Mutating a minibinder against the flagellar protein FliT

The target is FliT from a Clostridiaceae bacterium: MDIDTITKKVEELFALTKKISDSLDEEETDIDGIETLVANRQAIIDEFVVHNVKFDTSLQEELKKIYEMDKENERKIKLILELYAKSVRNAANAKKQISYYPKATNQEGLFIDEKS

The starting design is a 64-residue minibinder: MSREEIIAEKREEFERRREELIRELEDSDDDDEETIIRLEILVPDLAFQFYIILYLIFLGDPSQ

Here is the predicted structure of the unmutated complex.
């Protein structure tokens, strides 16, 4: 790969990484969008590996900025995962209590189609 | 161990973990479980990309 192409790909990688960061800060996580951004990042990284790309000092500095955003993005995703899994667990516990106390038809109590 | 062999081994490690999670995703009938598994897949995907970026910066070919 020539230097102009490498520079453009590093800039694109930065932009994709920033879009992931911005998406993770939103109230609702766009998982489909993040999956696409991650796939697009992987394609760029694979090009660098396959072509044995070498980075000058300026490009290494840019890659370090991407690395720092990635650390933050990984932390954000793990936090979102932890909070979402907790929310699902709390909802499952509430459903179990409702099924136990509300009028259960066949231990499934809250199903609308209970006329089985 | 060559640069290419190191990267290939790391890729296989992450791909094996990814395949296990994809099998769990395919077996899931619950939307909340699917969301959790999709988030769990993103973690190793980012971790692999993170590892390769570090490798490209520091361990591959330092800039002259």
């Amino acid at each position: 790969m020539d230097i102009d192409t490498i520079t453009k790909k590093v800039e694109e990688l930065f932009a994709l990484t920033k879009k992931i960061s911005d998406s993770l800060d939103e109230e609702e996580t766009d998982i489909d969008g993040i999956e696409t951004l991650v796939a697009n990042r992987q394609a760029i990284i694979d090009e660098f590996v396959v072509h044995n790309v070498k980075f000058d000092t300026s490009l290494q500095e840019e890659l370090k900025k991407i690395y720092e955003m990635d650390k933050e993005n990984e932390r954000k995703i793990k936090l979102i995962l932890e909070l979402y899994a907790k929310s699902v667990r709390n909802a499952a516990n509430a459903k179990k209590q409702i099924s136990y106390y509300p009028k259960a038809t066949n231990q499934e109590g809250l199903f609308i189609d209970e006329k089985s | 161990m060559s640069r290419e062999e190191i990267i290939a081994e790391k890729r296989e490690e992450f791909e094996r973990r990814r395949e296990e999670l994809i099998r769990e995703l395919e077996d899931s009938d619950d939307d909340d479980e699917e969301t959790i598994i999709r988030l769990e897949i993103l973690v190793p995907d980012l971790a692999f990309q993170f590892y390769i970026i570090l490798y490209l910066i520091f361990l591959g070919d330092p800039s002259q």

All structures and binding outcomes here are computed, not measured. The binder's second helix lies along the target's helices. At one end, binder Arg38 forms salt bridges with target Asp32 and Glu35, while binder Ile36 and Leu39 meet target Tyr84 and Leu81, respectively. Further along, binder residues 49 to 57 cover the region around target Ile45, Phe55 and Tyr67. The first helix adds a salt bridge from Arg11 to target Asp46. Mutations always refer to the binder.

1. The first variant combines E40D, D45N, A47M and P62G. Glu40 rests on target Leu81, Asp45 and Ala47 graze target Val38 and Glu74, and Pro62 has no lasting contact. Set against the starting design, it is predicted to be a much weaker binder. Asp40 keeps its contact and Met47 reaches target Glu74, but binder Asp32 loses its hydrogen bond to target Tyr84. These small shifts hardly explain so large a drop.

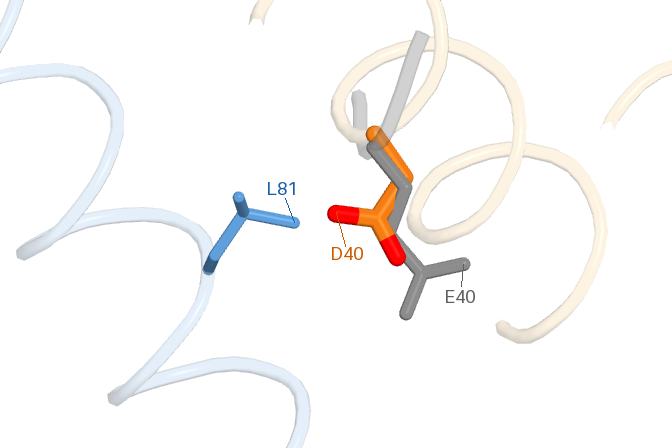
E40D beside target Leu81, with the old side chain gray, the new one orange and target residues blue. These views use one predicted model apiece and draw its polar contacts as dashes; the description keeps to bonds found in a majority of the models.

2. Next come V43I, Q49F, F58Y and G60A. Val43 touches target Lys78, Gln49 hydrogen-bonds to target Arg41, Gln42 and the Val38 backbone, and the other two make no steady contact. Relative to the starting design, this variant is predicted to bind better, and all four mutations are carried forward. Ile43 adds target Ile77, and Phe49 trades hydrogen bonds for packing against target Leu13, Arg41, Ile45, Ile66 and Asp70. Extra nonpolar burial may help, as may alanine's preference for helices, but no single mutation can be credited.

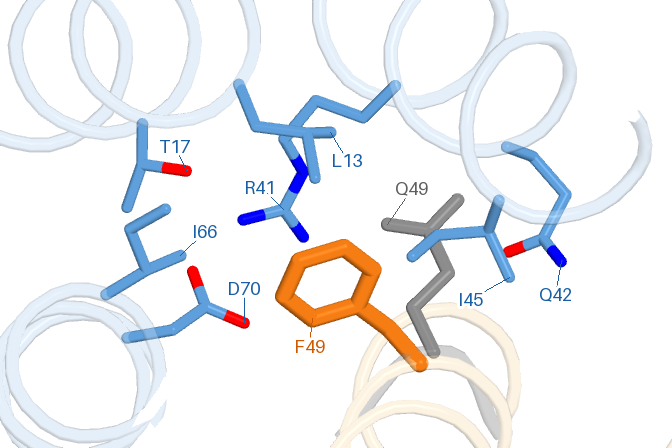
Q49F among target Leu13, Arg41, Gln42, Ile45, Ile66 and Asp70.

3. This variant carries I7L, L56Y, I57L and A60L. Ile7 contacts target Val49, Leu56 target Phe48 and Phe55, and Ile57 target Leu63 and Lys64; Ala60 has no steady partner. Relative to the best design so far, the mutations weaken the predicted interaction. Leu7 loses its contact, and Tyr56 and Leu57 only brush the target, suggesting that shape matters here as well as hydrophobicity.

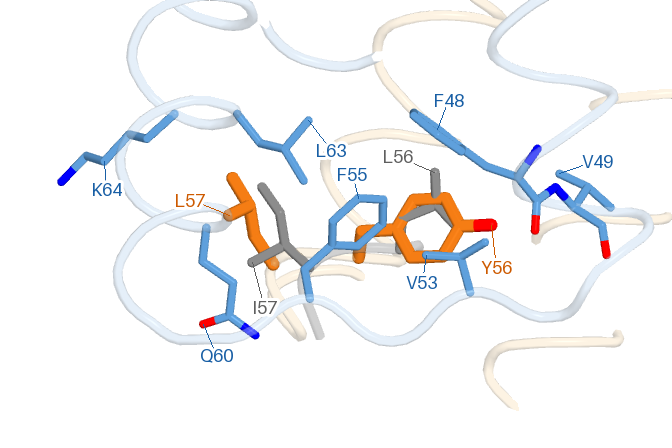
L56Y and I57L near target Phe48, Val49, Phe55, Leu63 and Lys64.

4. I52L alters a residue that sits against target Ile45. The model suggests that it leaves affinity higher than before, and it is kept. Leu52 still touches Ile45, while binder Ile53 gains target Ile66 and binder Leu56 gains target Ile45 and Val49. Moving the side chain's branch away from the backbone probably lets these neighbours settle closer.

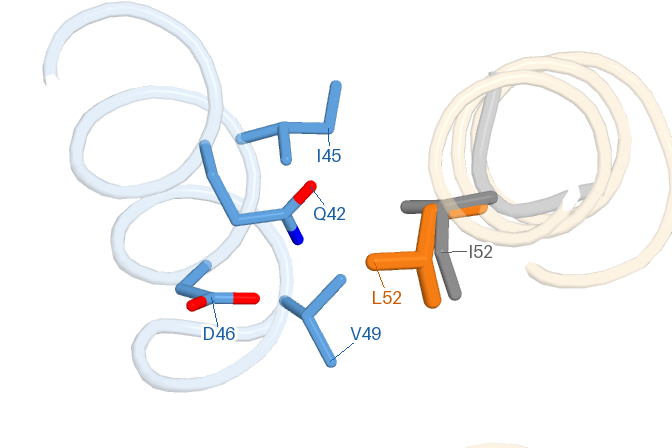
I52L with target Gln42, Ile45, Asp46 and Val49.

5. R3E, R11K, L39K and L54F are made together. Arg3 currently has no stable contact, Arg11 pairs with target Asp46, Leu39 lies on target Ile31 and Leu81, and Leu54 on target Tyr67. Against the best design so far, the variant is a far weaker predicted binder. No reliable bound arrangement emerges, so new contacts cannot be read. Placing charged Lys39 in a nonpolar patch is a plausible, unproven cause.

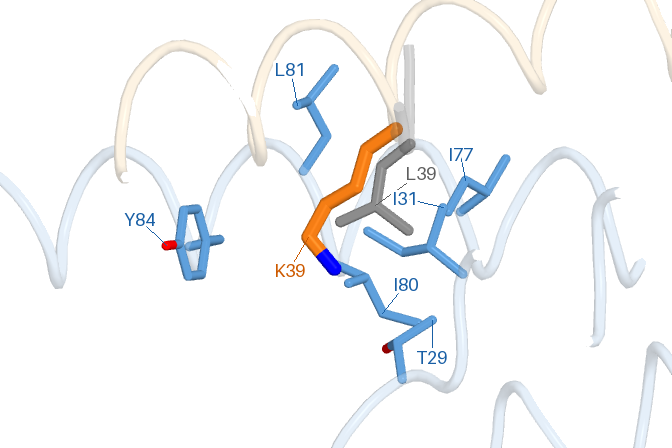
L39K near target Ile31, Ile77, Ile80, Leu81 and Tyr84.

6. The mutations are E40L, L42Q, F50I and L54F. Glu40 touches target Leu81, Leu42 target Ile34 and Ile77, Phe50 target Tyr67, Asp70, Lys71 and Glu74, and Leu54 target Tyr67. This variant is expected to bind worse than the best design so far. Gln42 makes only glancing contacts, Ile50 loses Glu74, Phe54 leaves Tyr67, and binder Asp32 and Thr35 release target Tyr84. Loosened packing at several sites probably contributes.

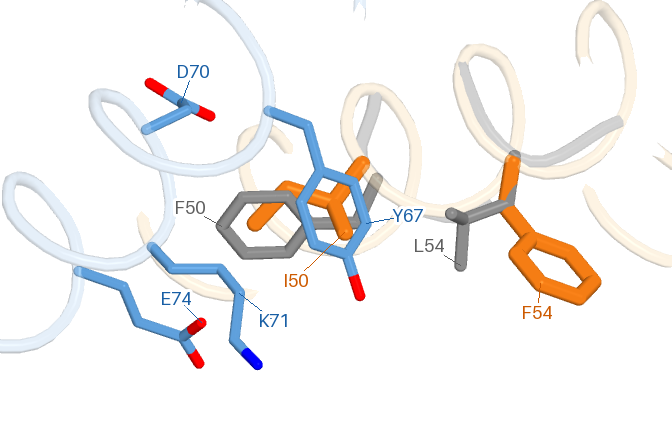
F50I and L54F beside target Tyr67, Asp70, Lys71 and Glu74.

7. E24K changes a first-helix residue away from the interface, and F50L replaces the ring lying across target Tyr67, Asp70, Lys71 and Glu74. The pair makes the predicted interaction stronger, and both are carried forward. Lys24 makes no steady contact, and Leu50 keeps all those partners except Glu74. Leucine may fit more comfortably, or Lys24 may reduce repulsion between two acidic proteins; the contacts do not decide.

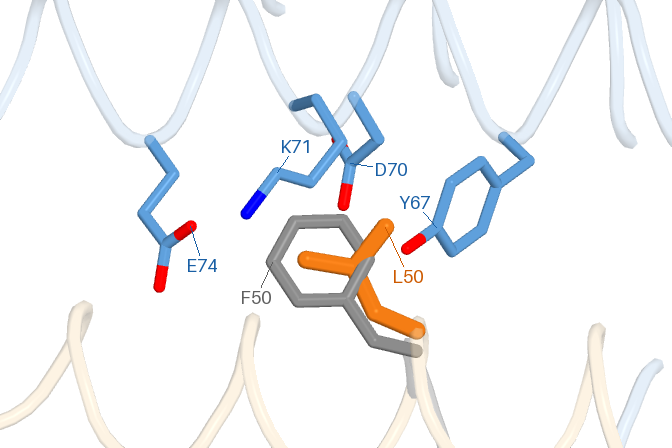
F50L beside target Tyr67, Asp70, Lys71 and Glu74.

8. L46T shortens a side chain that touches target Asp70, Asn73, Glu74 and Ile77. Modelled affinity stays about where it was, and the mutation is not kept. Thr46 retains only Glu74, which binder Leu50 now also reaches. This largely polar patch apparently gains little from leucine's bulk.

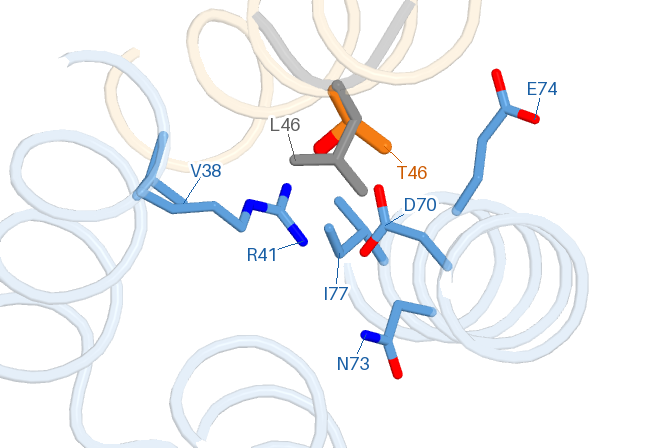
L46T near target Asp70, Asn73, Glu74 and Ile77.

9. L46T returns, again replacing the leucine beside target Asp70 and Ile77, now with E33Q at a position without steady contact. The variant is predicted to be roughly equivalent to the best design so far, and is set aside. Thr46 again touches only target Glu74, and Gln33 finds no partner, so that charge seems dispensable.

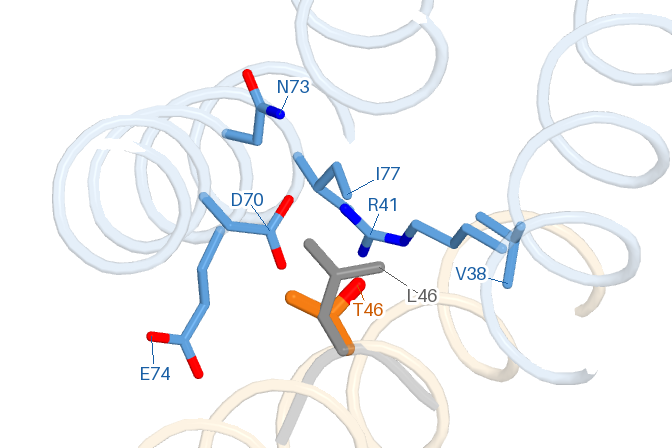
L46T in this second variant, with target Asp70, Asn73, Glu74 and Ile77.

10. R3L is paired with L52W. Arg3 hydrogen-bonds to target Asn52, close to the like-charged target Lys54, and Leu52 rests on target Ile45. Relative to the best design so far, the pair is predicted to bind worse. Leu3 loses contact. Trp52 adds target Val49, but binder Ile53 and Leu56 come off Ile45. The large ring may prop its neighbours away, although the lost hydrogen bond could also matter.

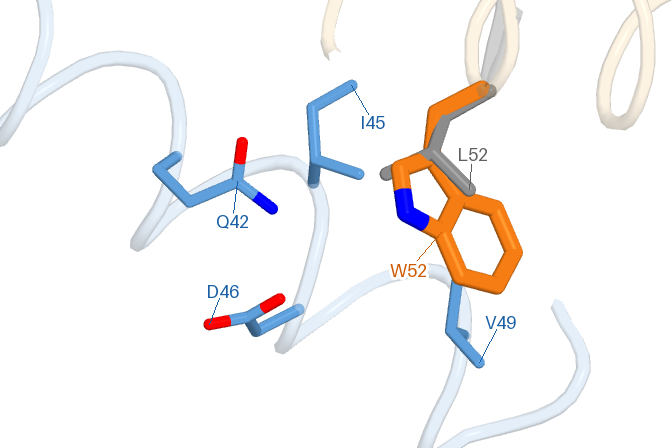
L52W with target Gln42, Ile45, Asp46 and Val49.

11. E19A removes a first-helix charge that has no lasting target contact. It makes the computed interaction neither stronger nor weaker, and is not retained. Ala19 also stays clear of the target, which likely explains the indifference.

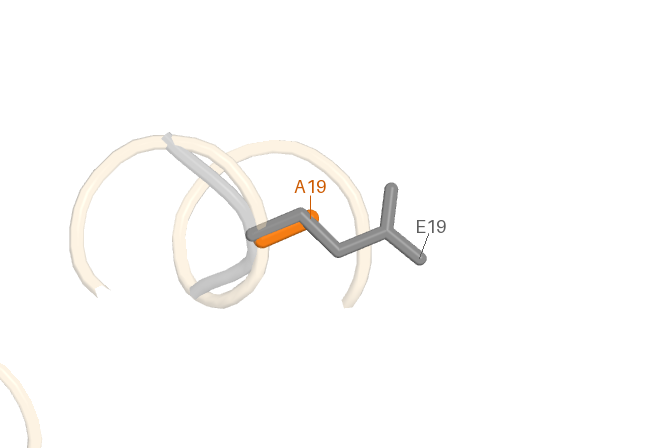
E19A, with no target residue close enough to draw.

12. A47S adds a hydroxyl to a residue that grazes target Glu74. The model leaves affinity essentially unchanged, so Ala47 stays. Ser47 does hydrogen-bond to Glu74, but that bond may only replace ones made with water.

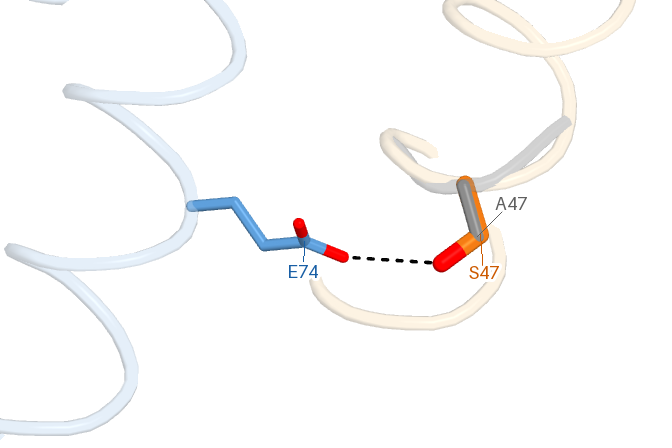
A47S beside target Glu74.

13. This variant combines R3L, R11E, D32M and L56K. Arg3, Arg11 and Asp32 make polar contacts with target Asn52, Asp46 and Tyr84, respectively, while Leu56 nestles among target Ile45, Phe48, Val49 and Phe55. It is a much weaker predicted binder than the best design so far. All three polar links disappear, though Met32 still lies against Tyr84. Lys56 hydrogen-bonds to the target Val53 backbone but loses Ile45 and Phe48. Reversing the charge facing Asp46 and putting lysine in a hydrophobic site are both likely costs.

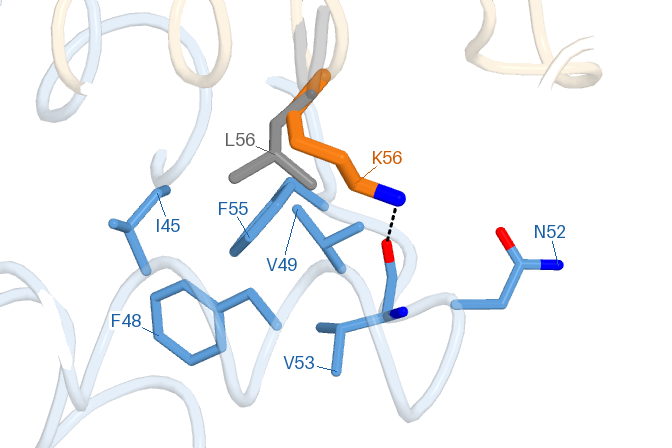
L56K among target Ile45, Phe48, Val49, Val53 and Phe55.

14. Y58Q replaces a ring that only skims target Lys64. It is expected to bind about as well as the best design so far, and is not adopted. Gln58 has no steady contact, suggesting that this peripheral position contributes little.

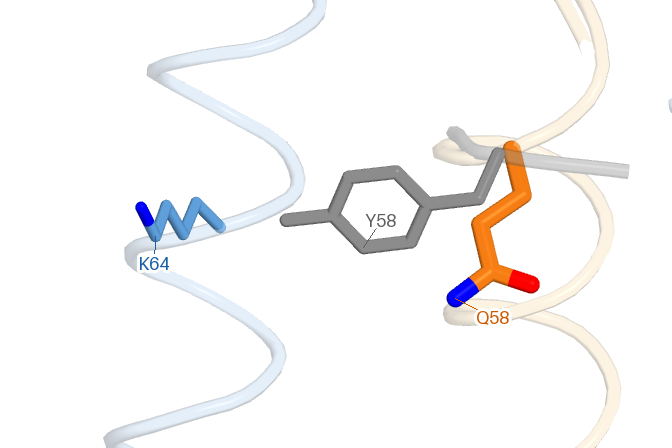
Y58Q near target Lys64.

15. F49Q restores the original residue where phenylalanine meets target Leu13, Arg41, Ile45, Ile66 and Asp70. The predicted interaction is about as strong as before, and Phe49 stays. Gln49 recovers its hydrogen bonds to target Arg41, Gln42 and the Val38 backbone. These apparently compensate for the ring's packing, so Q49F may not have driven the gain in variant 2.

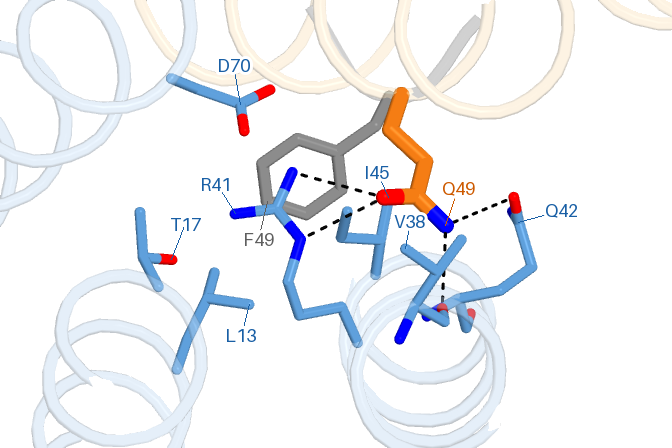
F49Q among target Leu13, Val38, Arg41, Gln42, Ile45 and Asp70.

16. T35L, R38S, F49L and L50W come together. Thr35 touches target Tyr84, Arg38 pairs with target Asp32 and Glu35, Phe49 reaches target Leu13 and Ile66, and Leu50 lies along target Tyr67. The model puts affinity far lower than before. Ser38 loses both salt bridges, and Leu49 keeps only target Arg41 and Ile45. These losses may outweigh Leu35's new contact with target Ile31 and Trp50's hydrogen bond to target Asp70.

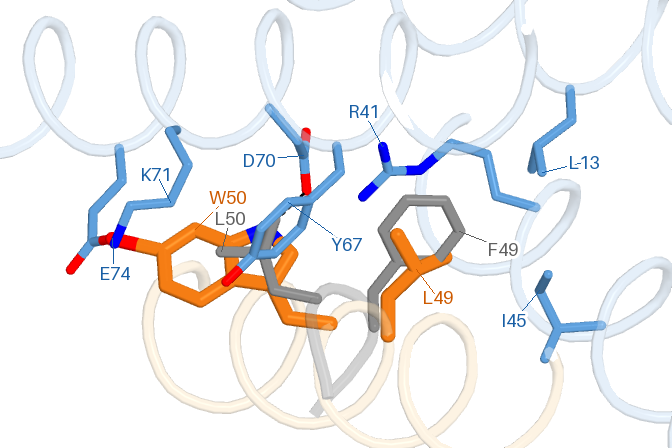
F49L and L50W near target Arg41, Ile45, Tyr67, Asp70 and Glu74.

17. E40D shortens the residue on target Leu81, and F49Y adds a hydroxyl to the ring beside target Leu13 and Ile66. Set against the best design so far, this is a weaker predicted binder. Asp40 keeps Leu81, but Tyr49 turns toward target Gln42 and hydrogen-bonds to target Asp46. The hydroxyl may not suit the ring's former pocket. However, aspartate favors helices less than glutamate, and E40D was also in variant 1, so either mutation could be responsible.

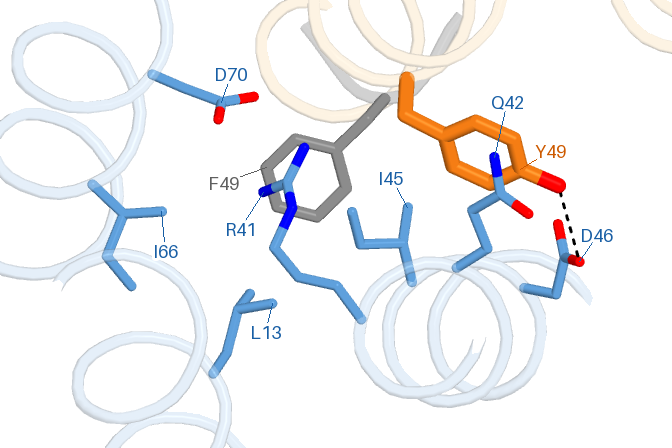
F49Y among target Leu13, Gln42, Ile45, Asp46 and Ile66.

18. F49Q again replaces the ring beside target Leu13 and Ile66, joined by L54M on target Tyr67. Predicted binding is about the same as for the best design so far, and neither mutation is kept. Gln49 rebuilds its hydrogen bonds and Met54 holds Tyr67, so a flexible nonpolar chain seems an adequate substitute there.

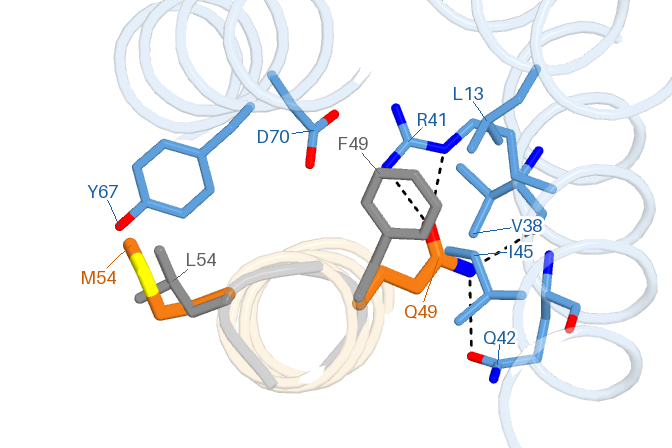
F49Q and L54M with target Val38, Arg41, Gln42, Ile45 and Tyr67.

The overall best is variant 7, carrying E24K, V43I, Q49F, F50L, I52L, F58Y and G60A. It has a confidently modelled interface and is predicted to bind far better than the starting design.

Its sequence is: MSREEIIAEKREEFERRREELIRKLEDSDDDDEETIIRLEILIPDLAFFLYLILYLIYLADPSQ

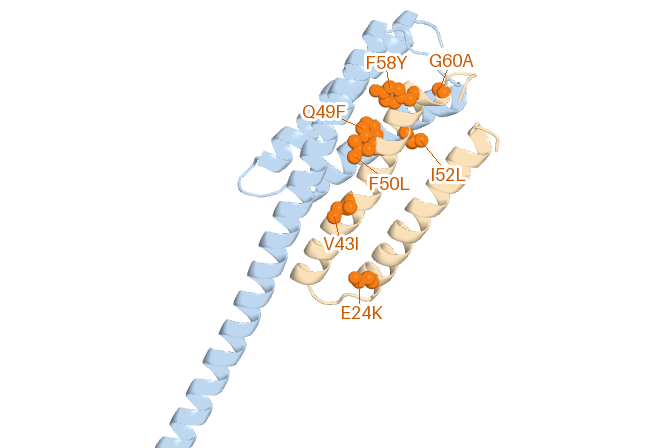
The final complex, with the target pale blue, the binder pale orange and side chains changed from the start as orange spheres.

For this target, the predictions favor a helix with closely fitting aliphatic side chains. The clearest preference is leucine over isoleucine at binder position 52, supporting Ile53 and Leu56 around target Ile45. Evidence from combined mutations favors keeping binder Leu39, Leu42 and Ile57 on their hydrophobic patches, Leu50 along target Tyr67, and Arg11 and Arg38 opposite the target's acidic residues. Binder position 49 accepts either phenylalanine packing or glutamine hydrogen bonds, position 54 takes leucine or methionine, and positions 19, 33, 46, 47 and 58 tolerate the substitutions tried.

The predictions argue against lysine at binder positions 39 and 56, bulkier rings at 52, 54 and 56, and removing the salt bridges, though each was tried only alongside other mutations. An added hydrogen bond does not by itself ensure better predicted binding.